# Mutating a minibinder against an archaeal DUF4314 domain-containing protein

Target sequence: MLEDLVGKRIKLLDMKNELSFGKTLKRGDIGTVVDVNKVNLPPKPFTQIWVKFDNGNFIALLMGEDRFEIL

Starting binder: SPAREAAEMLVLIFAAQVGGFVSYLRVVKEEGEDVEEARRAILERMEELFREAEELLERLARRLPEEEAERLRRELREAYEERVEALERIQ

All structures here, and all gains, losses and ties in binding, are computed estimates rather than measurements.

## A38V

In the starting binder, A38 on helix 2 just grazes target P42. Could A38V cost the binder some of its grip?

No, the predicted grip stays about as before. Valine packs against P42, but binder V28 and E37 lose contact with target P43 and P42, respectively, which may cancel the gain. The starting binder remains the template, the best design so far, from which each mutant is made.

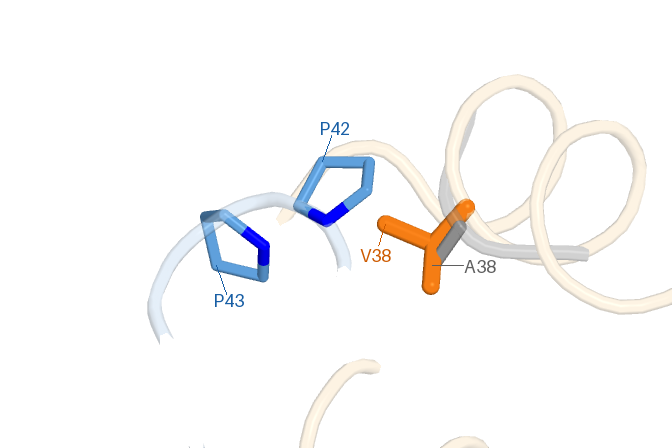
A38V beside target P42 and P43, with the old side chain gray, the new one orange and target residues blue. Throughout, dashed lines are the polar contacts of just the one model drawn; only those that persist from model to model count as bonds in the text.

## L12F

Binder L12, on helix 1, brushes target G56 and F58. Is the L12F mutant worse at binding than the template?

Yes, it is predicted to be worse. The mutant has no reliable placement on the target, perhaps because a rigid ring fits poorly here.

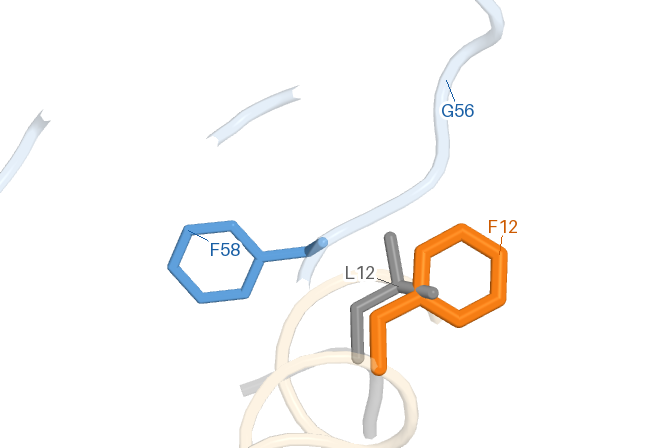
L12F with target G56 and G56's neighbor F58.

## A38M

Methionine puts a long side chain where binder A38 skims target P42. Should A38M be avoided?

Yes, predicted binding drops sharply, and no convincing complex forms. Since valine is tolerated, the space probably takes only a compact residue.

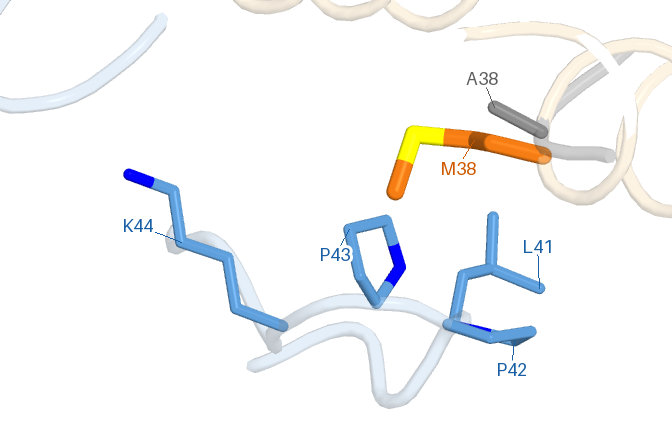
A38M beside target L41, P42, P43 and K44.

## V22G

Binder V22, on helix 1, makes only glancing contact with target L19. Good or bad for binding: V22G?

Neither, by the prediction. Glycine has no stable target contact, and binder F21 and V27 let go of target L41 and L62, respectively. The valine seems to contribute little, but the template keeps it.

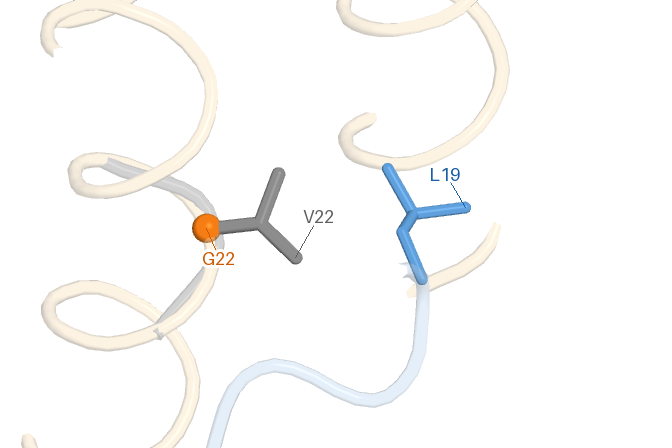
V22G near target L19.

## A16Y

Binder A16, on helix 1, rests against F58 and I59 on a target strand. True or false: A16Y changes binding very little.

False; modelled binding deteriorates greatly, and the binder's position becomes uncertain. Alanine likely lets the helix lie close to the strand, leaving no room for tyrosine.

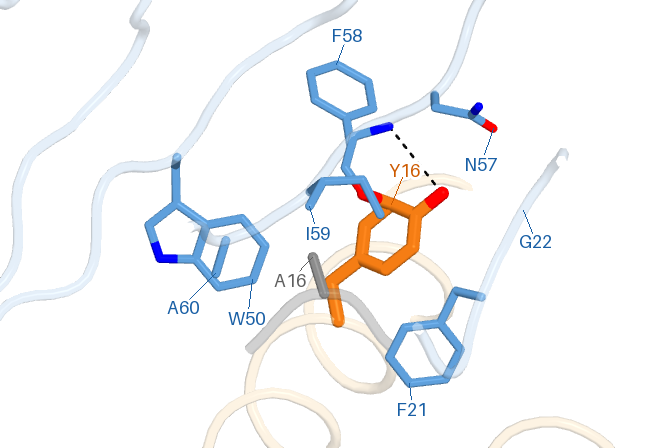
A16Y among target residues including W50, F58 and I59.

## Y24P

Binder Y24, on helix 1, lies against target P42, P43 and F46 and hydrogen-bonds to the backbone of target P42 and K44. What is the effect of Y24P on binding?

Strongly negative in the prediction, with no dependable bound structure. Proline removes both the ring and the hydroxyl that engage this loop, and it may also kink the helix.

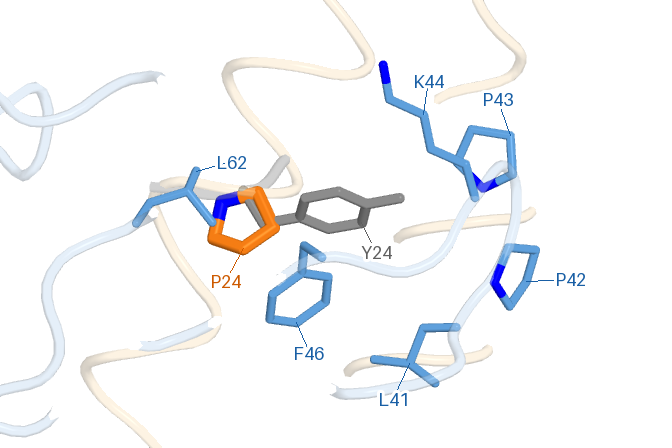
Y24P with target residues including P42, P43, K44 and F46.

## A41E

Binder A41, on helix 2, sits against target P42. Could A41E loosen the binder's hold?

Yes, the predicted hold is far weaker, and the mutant finds no clear place to dock. A longer, charged side chain probably cannot fit against the nonpolar proline ring.

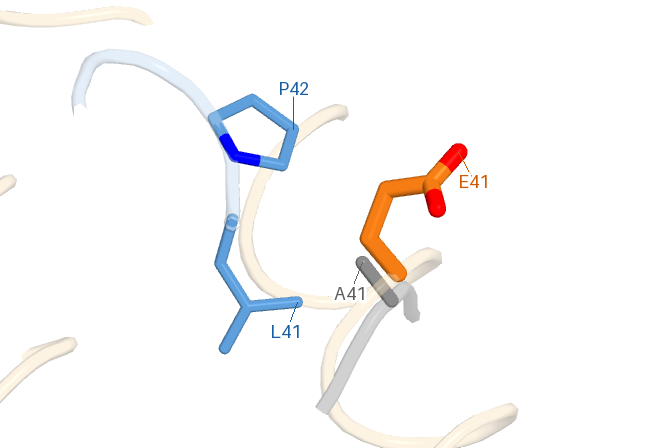
A41E beside target L41 and P42.

## S23D

Binder S23, on helix 1, touches target K16 and hydrogen-bonds to the backbone of target N17. Does the S23D mutant bind worse than the template?

No, it is predicted to bind far better, and it becomes the template. Aspartate packs against target N17 but sits near the similarly charged target D66. Binder M9 gains contact with target F58, while binder F21, R26 and E82 lose their respective links to target L41, E18 and L19. These contacts do not explain so large a gain.

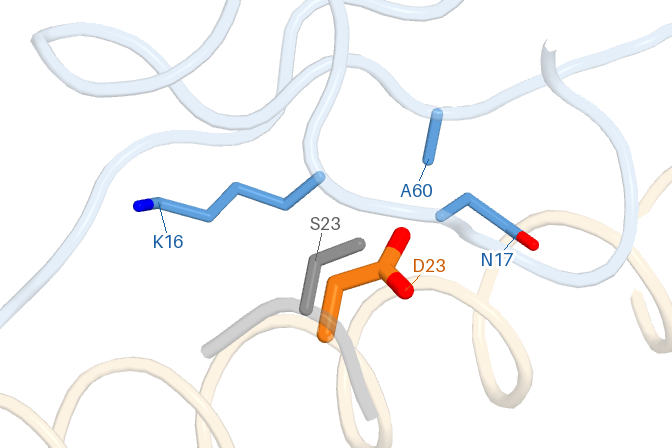
S23D with target K16, N17 and A60.

## Q17N

Binder Q17, on helix 1, leans on target W50, and its backbone hydrogen-bonds to target Q48. Should the shortening mutation Q17N be avoided?

On this template, yes: predicted binding falls steeply. Asparagine still touches W50 and bonds to Q48. Binder M9 loses target F58, but other contacts appear, including a salt bridge from binder R26 to target E18, so the cause is unclear.

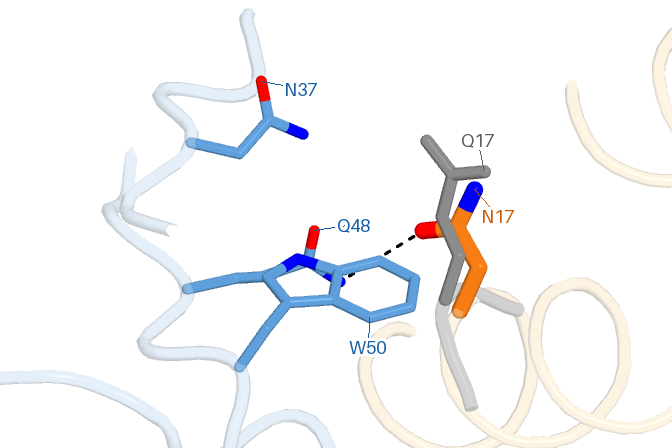
Q17N with target N37, Q48 and W50.

## A38L

Binder A38 now lightly touches both target P42 and P43. Good or bad for binding: A38L?

Very bad, as computed, and no trustworthy complex emerges. Leucine, like methionine, reaches farther than valine, which again suggests a size limit beside this loop.

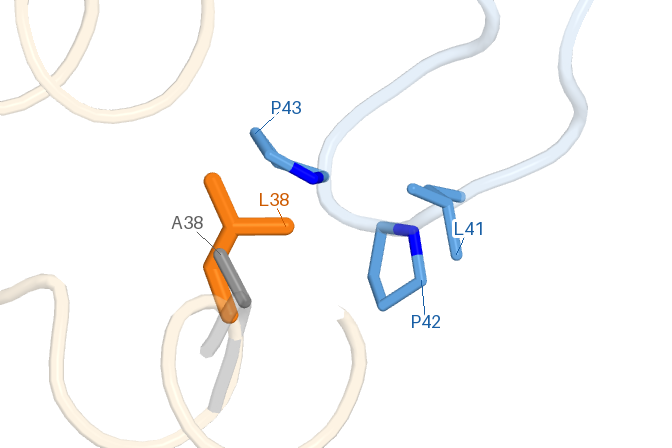
A38L beside target L41, P42 and P43.

## V27E

Binder V27, on helix 1, rests on target E65. True or false: V27E leaves binding much as it is.

False; predicted binding is far poorer, with no settled position for the binder. Repulsion between the new glutamate and E65 is a plausible cause.

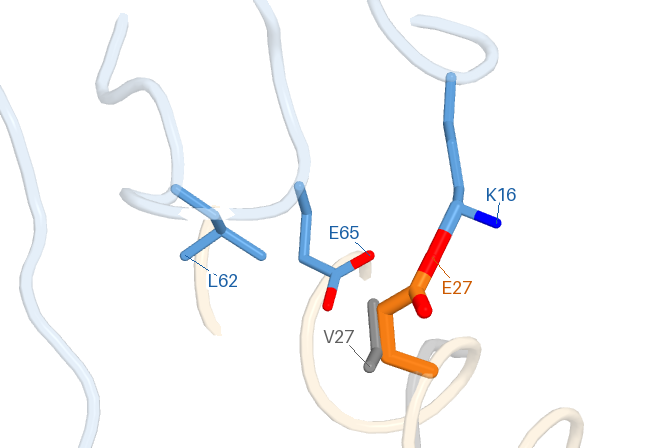
V27E with target K16, L62 and E65.

## G20S

Binder G20, on helix 1, scarcely reaches target Q48 and A60. What is the predicted effect of G20S on binding?

Positive. Serine hydrogen-bonds to Q48, and binder Q17 now bonds to Q48 through its side chain instead of its backbone. Binder A16 gains target W50, while binder F21 trades target V39 for L41. The small hydroxyl probably fills a gap and gives Q48 an extra partner. The template now carries G20S/S23D.

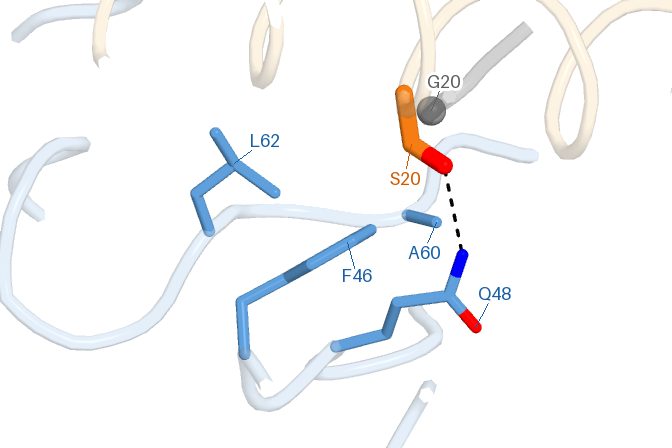
G20S with target F46, Q48, A60 and L62.

## Q17N revisited

Binder Q17 now meets target Q48 with its side chain and still lies against target W50. Could Q17N cost this template some grip?

No, the modelled grip is about the same, and Q17 stays. Asparagine keeps both contacts, while binder F21, I42 and R45 pick up target V39, L41 and the N40 backbone, respectively. The two Q17N mutants differ only at position 20, so serine's own bond to Q48 may make the shorter side chain tolerable.

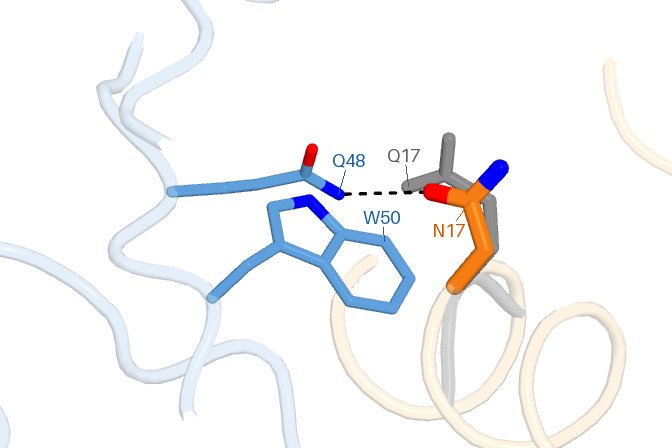
Q17N beside target Q48 and W50.

## F21W

Binder F21, on helix 1, nestles against target L41 and F46. Is the F21W mutant worse at binding than the template?

No, their predicted binding is comparable, so F21 stays. Tryptophan keeps L41 but not F46. Binder S20 and I42 gain target A60 and L41, respectively, while binder I13 loses target F58. The exchanges appear to balance.

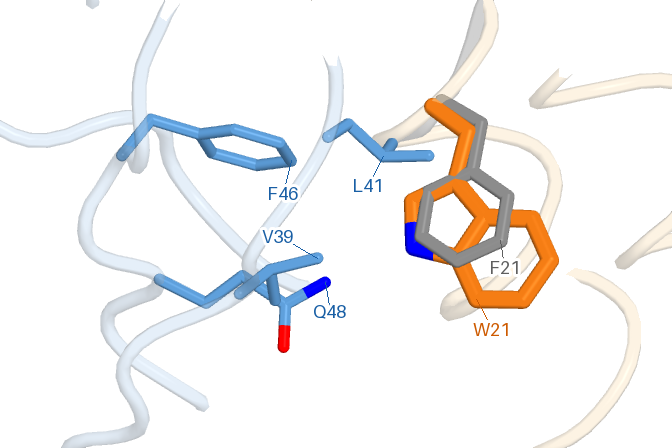
F21W with target V39, L41, F46 and Q48.

## E30Y

Binder E30, on helix 1, forms a salt bridge with target K16 but lies near the negative target E65. Should E30Y be avoided?

Yes, computed binding drops a long way. Tyrosine finds no lasting partner, and binder A16 loses target F58. Giving up the salt bridge probably outweighs any relief from repulsion.

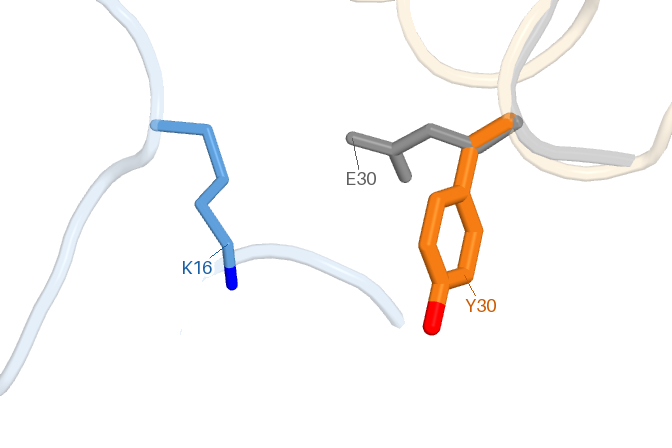
E30Y near target K16.

## M9E

Binder M9, on helix 1, lies against target F58. Good or bad for binding: M9E?

Good, according to the prediction, and the mutation joins the template. Glutamate keeps the F58 contact and adds a salt bridge to target K52, though binder Y24 loses a hydrogen bond to the backbone of target L41. A side chain with a nonpolar stem and a polar tip may suit this spot between a ring and a lysine.

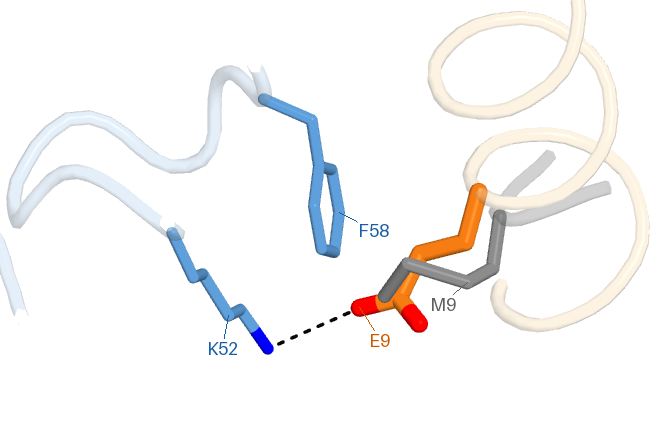
M9E with target K52 and F58.

## E9Q

Binder E9 pairs with target K52 and touches target F58; glutamine has a similar shape but no charge. True or false: E9Q changes binding very little.

True, as predicted, and E9 stays. Glutamine retains the F58 contact without the salt bridge, so the advantage over methionine may owe more to polarity or shape than to charge.

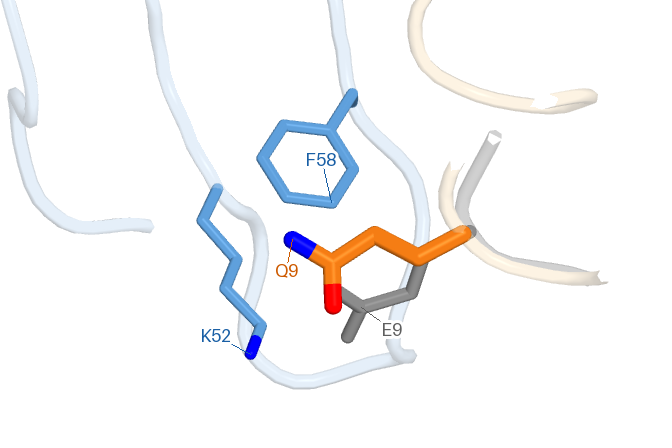
E9Q with target K52 and F58.

## The final design and what the target favors

The best design is M9E/G20S/S23D, predicted to bind far better than the starting binder, with a confidently modelled interface.

Final binder: SPAREAAEELVLIFAAQVGSFVDYLRVVKEEGEDVEEARRAILERMEELFREAEELLERLARRLPEEEAERLRRELREAYEERVEALERIQ

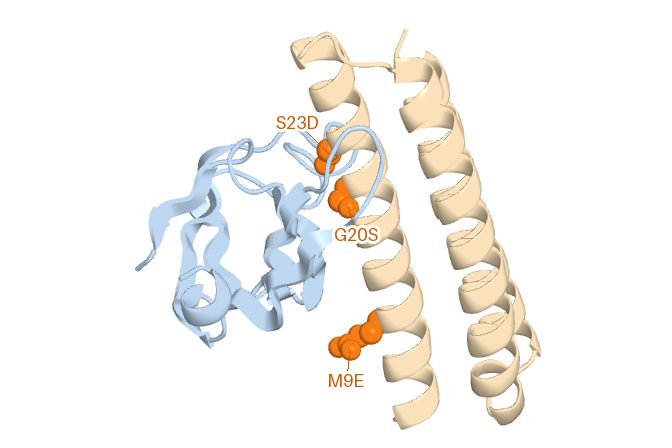
The whole final complex, with the target pale blue, the binder pale orange and the M9E/G20S/S23D side chains as orange spheres.

The predictions favor a binder whose helix 1 lies close against the target's strands. Nonpolar binder I13 and small A16 cover target W50 and F58. An aromatic residue at binder position 21, phenylalanine or tryptophan, meets target L41, while binder Y24 holds the target loop from P42 to K44 with its ring and hydroxyl.

Around this core, they favor polar binder residues: aspartate at 23 beside target K16 and N17, serine at 20 and glutamine at 17 bonding to target Q48, glutamate at 30 pairing with target K16, and glutamate or glutamine at 9 against target F58.

They disfavor aromatic rings at binder positions 12, 16 and 30, proline at 24, glutamate at 27, and asparagine at 17 without S20. Where helix 2 meets target P42, they call for small nonpolar side chains: alanine or valine at 38 rather than leucine or methionine, and alanine at 41 rather than glutamate.